User: The target is an SMP-30/gluconolactonase/LRE family protein from Enterobacterales.

Target sequence: ANQLGEGPCWHGPEQALYWVDALAPAVHRLDAAGNHDHWVMPEIIGSFVFRRGGGLVGALKTGFATIDLADGAVHTIV

Starting nanobody, numbered sequentially: QVQLVESGGGLVQTGDSLRLSCAASGRTYSISLMGWFRQAPGKERELVAAILRYDSNTYYADFAKGRFTISRDNAKNMLYLRMSSLKPEDTAVYYCAAIPSTDSPGPGRTQDYWGQGTQVTVSS

The two are predicted to dock like this:
């Protein structure tokens, strides 16, 4: 689907589904075969898009941020 | 601490409809997403459809779009997959899965829950 940031969102290059877990809060990834990863976030992410070079850009209450999926690092965009 | 039990599978003809059910019990309030997977003999398991626990947003694999509908009833802790226009290539064991909300970092740290599966066989 083309609903950016609401999840679940499919990422074709990875063949994986992403969504935001408001309870944790976290970002989850589940590939087509059922392999699951997640990244605990410092706050709820309202929406996200996939970055061309990897990772995400997410909407936080404090502003937009990049999310590095190698380690879950969150960097605010000024 | 979540148990999932699928039902509703069976032998049907090409073109038939079938509704699968998945009953969830235990600590279901902690689930973030539920979904259906399937696995045909000799093939890798594949995601069919998914739905958020507390939102109406859904995902469908390309082969399922227009033919399958995922839905849930949170009051009854049920997940459904309504399958229509069934084809022989839909023959598979269908599994219900639940992905918990978690504060545990890193891959492989999440305990995902899976049902035992229900067989769907579509004859030509």
């Amino acid at each position: 689907a083309n609903q950016l940031g609401e999840g679940p969102c499919w990422h074709g290059p990875e063949q994986a589904l992403y969504w935001v877990d408001a309870l944790a809060p976290a970002v989850h990834r589940l590939d087509a075969a059922g392999n699951h990863d997640h990244w605990v976030m410092p706050e709820i992410i309202g929406s996200f898009v996939f970055r061309r070079g990897g990772g995400l850009v997410g909407a936080l209450k404090t502003g937009f941020a990049t999310i590095d999926l190698a380690d879950g690092a969150v960097h605010t965009i000024v | 601490q979540v148990q999932l039990v699928e039902s509703g599978g069976g032998l049907v003809q090409t073109g038939d409809s079938l509704r699968l059910s998945c009953a969830a019990s235990g600590r279901t309030y902690s689930i973030s997403l539920m979904g259906w997977f399937r696995q045909a003999p000799g093939k890798e398991r594949e995601l069919v459809a998914a739905i958020l626990r507390y939102d109406s947003n859904t995902y469908y694999a390309d082969f399922a779009k227009g033919r399958f509908t995922i839905s849930r009833d949170n009051a009854k802790n049920m997940l459904y997959l309504r399958m229509s226009s069934l084809k022989p290539e839909d023959t598979a064991v269908y599994y219900c899965a639940a992905i918990p909300s978690t504060d545990s970092p890193g891959p492989g740290r999440t305990q995902d829950y899976w049902g035992q599966g229900t067989q769907v066989t579509v004859s030509s």

All structures and outcomes here are model predictions, untested by experiment.

Does G106L loosen the binder's hold on the target?

Reply: No, the predicted hold is about the same. G106, in the binder's CDR3, only grazes target H38, and leucine finds no lasting contact, so its extra bulk seems to go unused. The starting design remains the current lead.

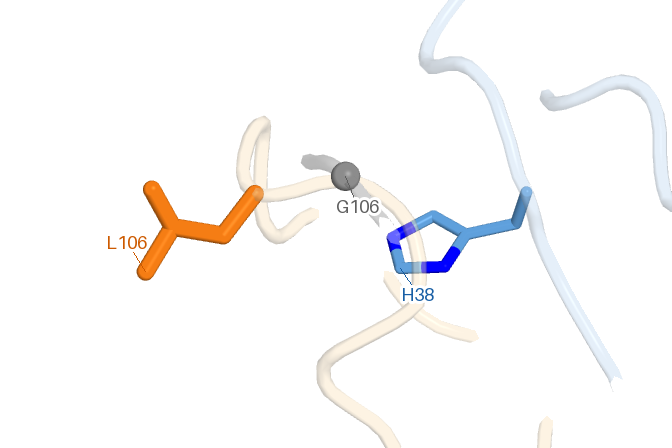
G106L beside target H38, with the old side chain gray, the new one orange and target residues blue. Each close-up shows one of several predicted models, with close polar atoms joined by dashes; a bond that most other predictions lack is treated as absent in the text.

User: Should the S32G/I99R/S104D mutant bind worse than the current lead?

Reply: Yes, it is predicted to bind far worse, with no reliable pose. In the current lead, binder S32 in CDR1 hydrogen-bonds to target W19 and rests against D21. In CDR3, I99 packs on target W19, L30 and H36, and S104 makes a backbone hydrogen bond to H38. Putting a charged arginine on that largely hydrophobic patch may be costly, but these edits cannot be separated.

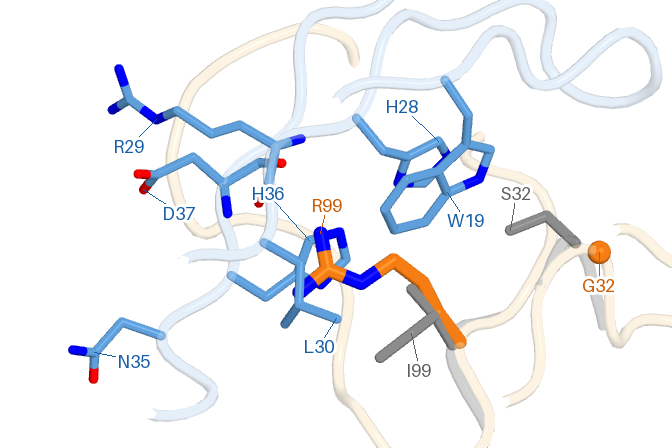
I99R and S32G laid onto the earlier pose, near target W19, L30 and H36.

User: How would you tag S32A/T58I/G108A: better, worse or tie?

Reply: Worse, by a wide predicted margin, and again without a trustworthy pose. Binder T58 only brushes target P8, and G108 only brushes H36 and D37. Alanine at 32 lacks a hydroxyl to bond with target W19, which makes it a suspect, though losing glycine at 108 could also restrict the loop.

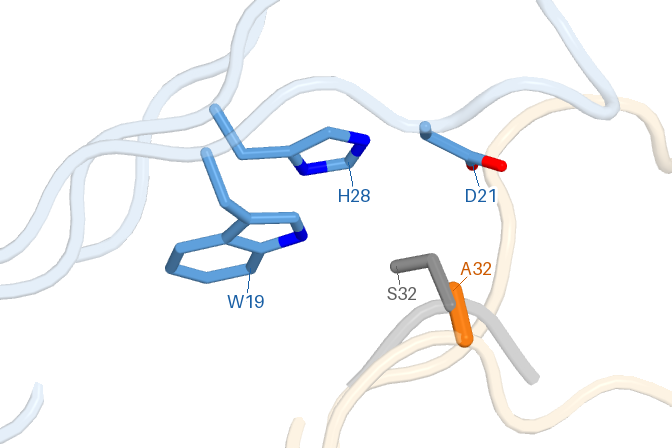
S32A with target W19, D21 and H28.

User: Would S32D/N57K/Y59N compromise the hold?

Reply: Yes, the modelled hold weakens, and the binder adopts a different pose. In CDR2, N57 had hydrogen-bonded to the backbone of target G7, while Y59 covered P8, W10 and L17. Now binder D32 and K57 have no stable partners, and N59 lies against target L4 and G5. Losing the aromatic ring could matter, as could bringing an acid near target D21.

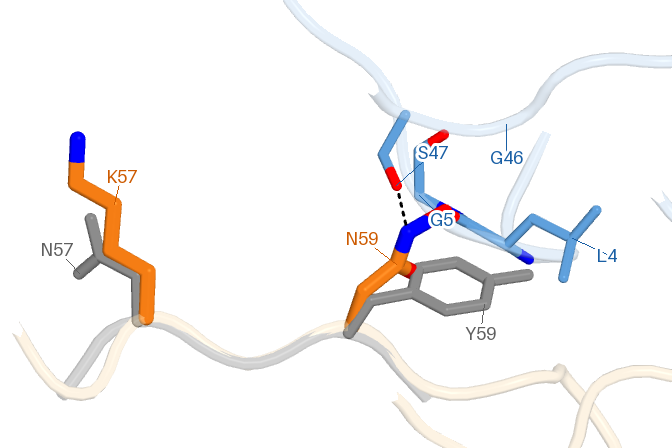
Y59N and N57K near target L4 and G5, with the old binder laid onto the new pose.

User: Does Y54L/S101A/S104N reduce the hold?

Reply: Yes, the predicted hold is reduced. Binder position 54 loses its packing on target L23, and 104 loses its backbone bond to H38. A101 still touches target L23 but cannot make serine's hydrogen bond to D21, and binder S32 slips off D21 too. That suggests polar contact around this aspartate is useful, although no edit is isolated.

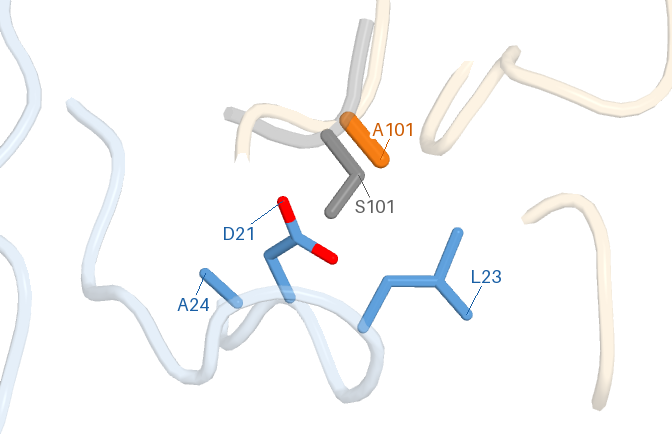
S101A with target D21, L23 and A24.

User: Should L33S bind worse than the current lead?

Reply: Yes, far worse in the prediction, which finds no dependable pose. Binder L33 in CDR1 packs on target W19. Since this edit stands alone, the position clearly matters to the model: a small polar serine probably cannot cover the tryptophan ring as leucine does.

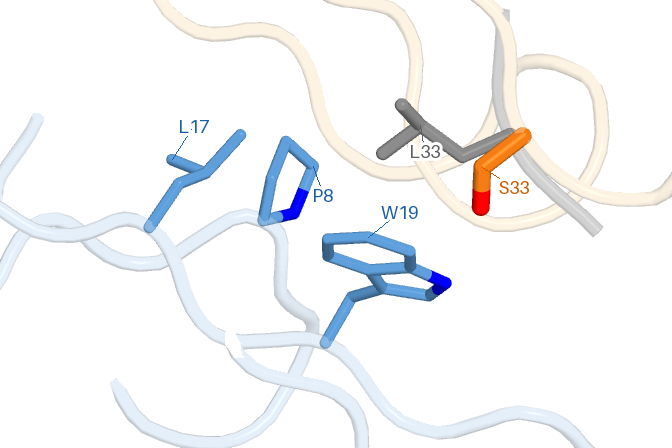
L33S laid onto the earlier pose, with target P8, L17 and W19.

User: Is S32Y/S101Y/T102Y better, worse or a tie?

Reply: Worse, as computed. Binder Y32 packs on target W19 without the serine's hydrogen bond, Y101 loses target D21 and L23, and position 102 moves from target H38 to H36. Binder L52 also leaves W19. New hydrogen bonds, from binder G108 to target H38 and from R109 to N35, do not compensate. The rings may be too bulky for sites that held small side chains.

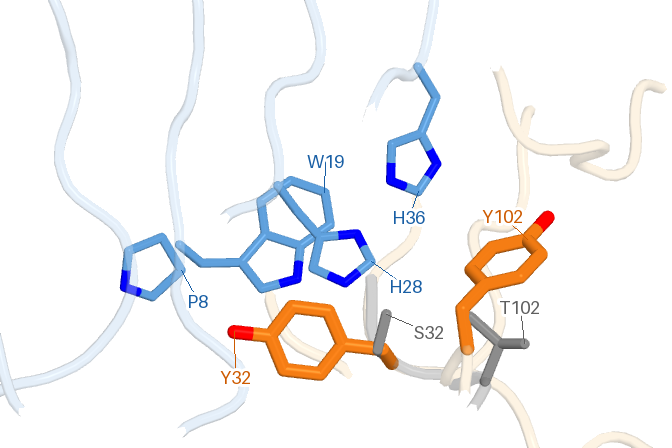
T102Y and S32Y near target W19, H28 and H36, with the old binder laid onto the new pose.

User: Is S32N/Y59I/T102R likely to compromise the hold?

Reply: Yes, a weaker hold is expected. Binder I59 keeps the tyrosine's partners and adds target C9, while R102 stays on target H38 and makes a backbone hydrogen bond to D21. Binder L33 also reaches target L17. However, N32 merely skims target W19, V20 and D21, and binder I99 loses L30. The looser fit around W19 and L30 may outweigh the gains.

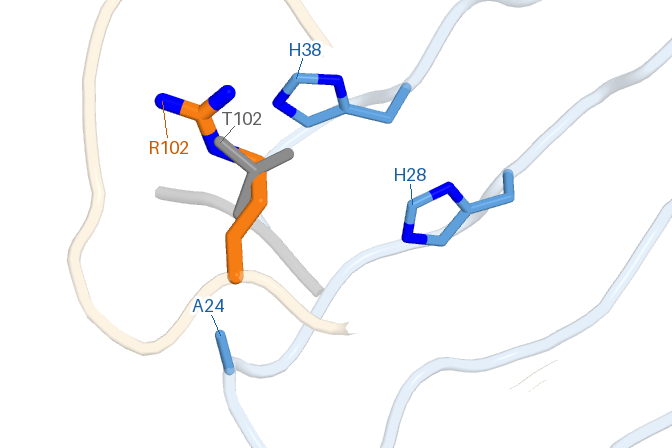
T102R with target A24, H28 and H38.

User: Does S32H on its own weaken the hold?

Reply: Yes, the modelled hold is weaker. Histidine still lies against target D21 but loses the hydrogen bond to W19, and binder S101 comes away from target L23. The site seems to need both serine's small size and its hydroxyl, which fits the decline of every mutant so far that replaces it.

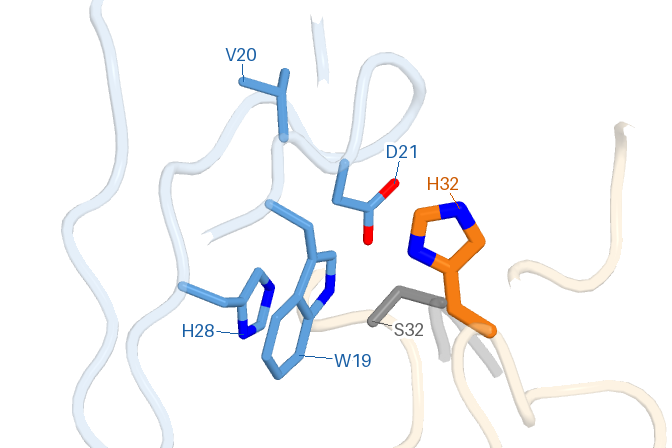
S32H with target W19, V20, D21 and H28.

User: Should Y54S/S104T/D112N bind worse than the current lead?

Reply: No, its predicted binding is about the same, so the starting design stays. Binder S54 gives up target L23, while T104 keeps the backbone bond to H38. N112 in CDR3 retains the aspartate's contacts with target H36 and adds a hydrogen bond to the G34 backbone. Elsewhere, binder R45 and T110 gain bonds to target A32 and H36 respectively, while N57 loses its bond to G7. Gains and losses may cancel.

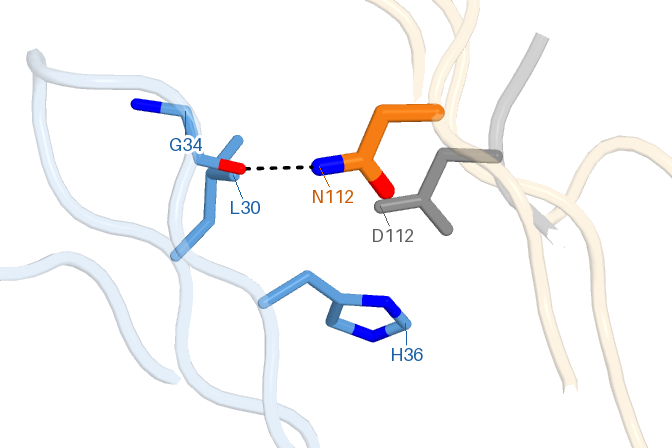
D112N, within this combined mutant, with target L30, G34 and H36.

User: Which tag does D112N alone get: better, worse or tie?

Reply: Better, by prediction, and it becomes the current lead. Asparagine again keeps target H36 and bonds to the G34 backbone. Its amide can donate a hydrogen bond to a backbone carbonyl, which a charged aspartate cannot, and that probably explains the gain. Binder P107 also settles on target W39 and D71, and Y54 reaches A22, though S32 loses its packing on D21. The other edits in the previous mutant apparently masked the benefit.

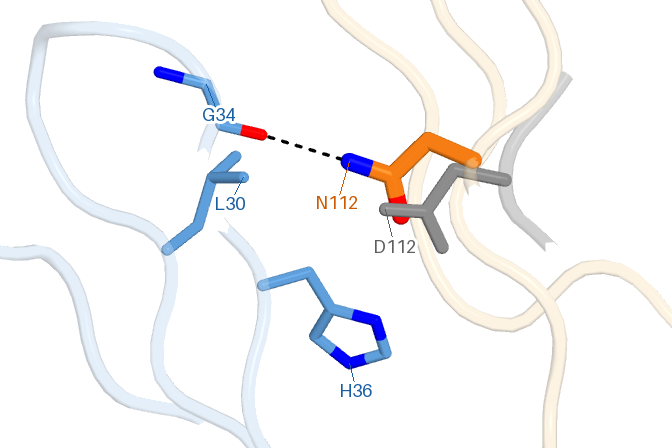
D112N alone, with target L30, G34 and H36.

User: Would D55S/I99M/T102P compromise the hold?

Reply: Unlikely; the predicted hold tightens, and the current lead now takes on these edits. Binder T102 had packed on target H38 and made a backbone bond to D21. Proline gives up that bond but nestles against target A24, A26, H38 and V40, a mostly nonpolar surface that suits its ring. Binder M99 keeps isoleucine's partners, and S55 goes from no steady contact to grazing target E6.

Around them, binder S101 gains a bond to the target A24 backbone, L33 reaches P8 and S32 regains D21, while Y54 leaves A22. Proline shows the clearest change, but its own contribution is not isolated.

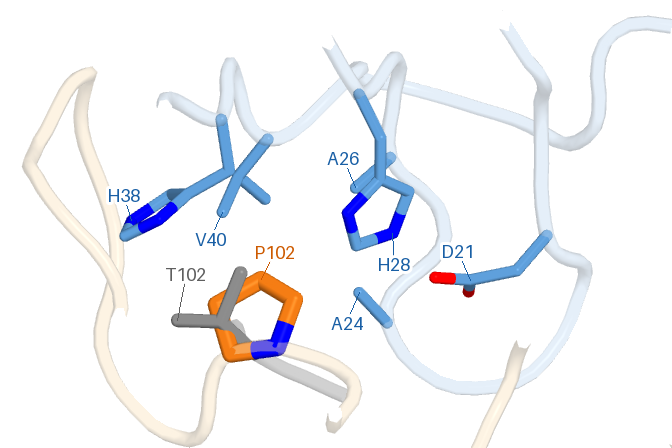
T102P with target D21, A24, A26, H38 and V40.

User: Does P105G/R109K/Q111E reduce the hold?

Reply: No, the computed hold becomes firmer, and this mutant is the new current lead. The edited CDR3 positions do not explain why: 105 still just brushes target V40, 109 keeps its salt bridge to D37, and 111 still has no steady partner. The gains are in the binder's framework, where F37 packs on target A33, and L47 packs on A32 and bonds to it backbone to backbone. An altered loop may let the framework sit closer.

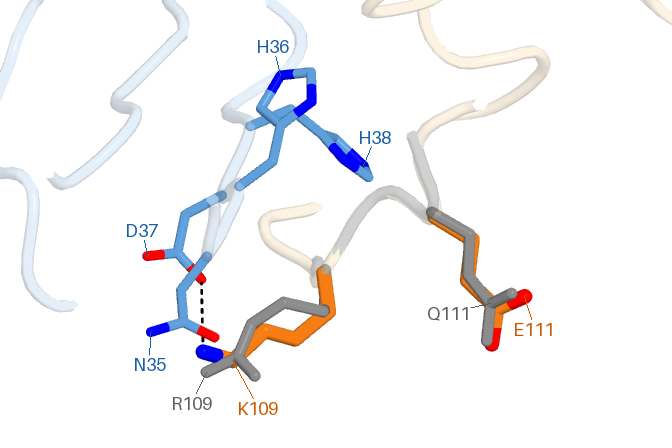
R109K and Q111E with target N35, H36, D37 and H38.

User: Should P102Q/G106M/T110S bind worse than the current lead?

Reply: Yes, it is expected to bind far worse. Binder M106 keeps its backbone bond to target H38, and S110 preserves threonine's contacts with H36 and H38. Q102 packs on target H28 and H38 and makes a backbone bond to D21, but abandons A24, A26 and V40. Binder S32 loses target D21, F37 loses A33, and L47 loses its bond to A32. Removing proline's nonpolar fit is a plausible cause, though the other edits may contribute.

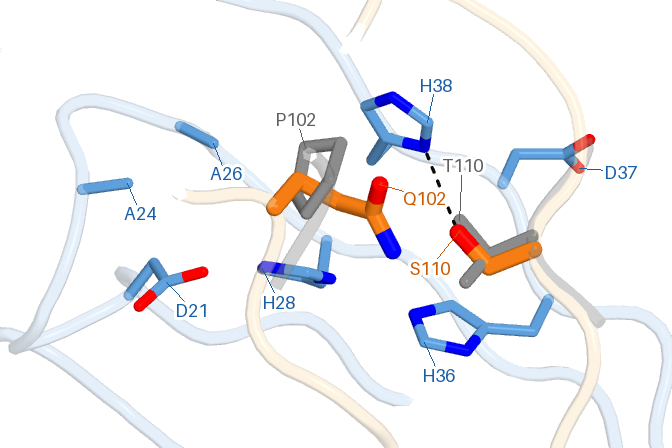
P102Q and T110S with target A24, A26, H28, H36 and H38.

User: Better, worse or tie for M99I/G105A/K109R?

Reply: Worse, according to the model. The edited sites change little: binder I99 covers target W19, L30 and H36 as methionine did, A105 grazes V40, and R109 keeps the D37 salt bridge with some added packing. The losses lie elsewhere, in binder L47 packing on target A32, L52 packing on G7, and the G106 backbone bond to H38. Even conservative edits seem able to shift how the binder sits.

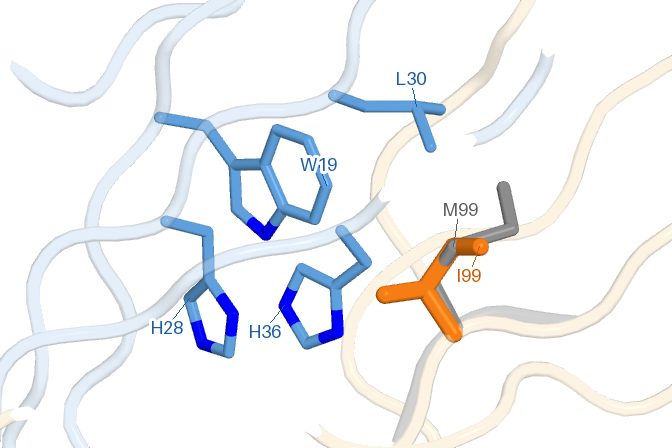
M99I with target W19, H28, L30 and H36.

User: Would L52P/S104D/G108D compromise the hold?

Reply: Yes, severely in the prediction, and the pose changes. Binder L52 had packed on target G7, P8 and W19, whereas P52 ends up against V49. G108 had hydrogen-bonded to target H38 through its backbone, and S104 had brushed H38 and V40; neither aspartate finds a lasting contact. Proline may distort CDR2, and the added acids may be unwelcome near target D37.

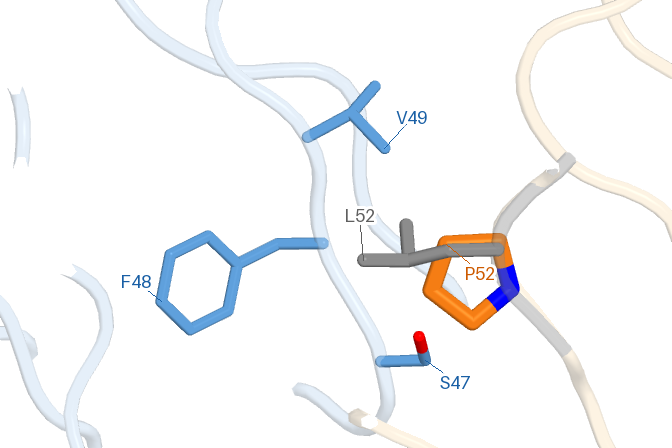
L52P near target S47, F48 and V49, with the old binder laid onto the new pose.

User: Does S101L/S104D/N112P weaken the hold?

Reply: Yes, the predicted hold is far weaker, and no credible pose emerges. Leucine's side chain cannot reproduce the hydrogen bonding of binder S101, which engages target D21 and the A24 backbone. Proline lacks the amide that N112 presents to target G34 and H36. Either loss could matter, as could D104, so the current lead stays.

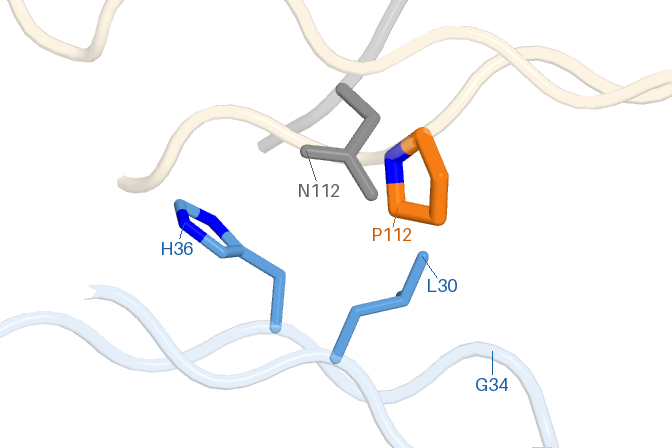
N112P with target L30, G34 and H36.

User: Which design is best overall, and what does this target want from a binder?

Reply: The best carries D55S/I99M/T102P/P105G/R109K/Q111E/D112N. It is predicted to bind far better than the start, with a confidently modelled interface.

Its sequence is: QVQLVESGGGLVQTGDSLRLSCAASGRTYSISLMGWFRQAPGKERELVAAILRYSSNTYYADFAKGRFTISRDNAKNMLYLRMSSLKPEDTAVYYCAAMPSPDSGGPGKTENYWGQGTQVTVSS

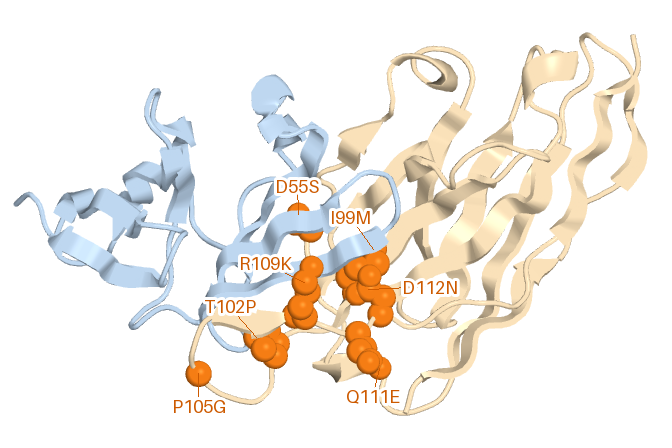
The final complex, with the target pale blue, the binder pale orange and side chains that differ from the start as orange spheres.

The predictions favor hydrophobic cover around target W19, supplied by binder L33, L52 and M99, with aromatic Y59 over target P8, W10 and L17. Beside that core, they favor small hydroxyl side chains: binder S32 for target W19, and S101 for D21 and the A24 backbone.

Along CDR3, they favor a compact nonpolar proline at 102 against target A24, A26 and V40, a positive side chain at 109 for D37, and a neutral amide at 112 for G34 and H36. Binder G106, G108 and T110 hydrogen-bond along the target's H36 to H38 strand, while framework F37, R45, L47 and W114 hold the A32 to G34 turn.

Single edits give the firmest evidence, supporting S32, L33 and N112; the other preferences are inferred from contacts and combined mutants. The predictions argue against shrinking binder L33 to a polar residue or replacing S32. More tentatively, they disfavor bulk at 101, arginine at 99, proline at 52 or 112, and aspartate at 104 or 108.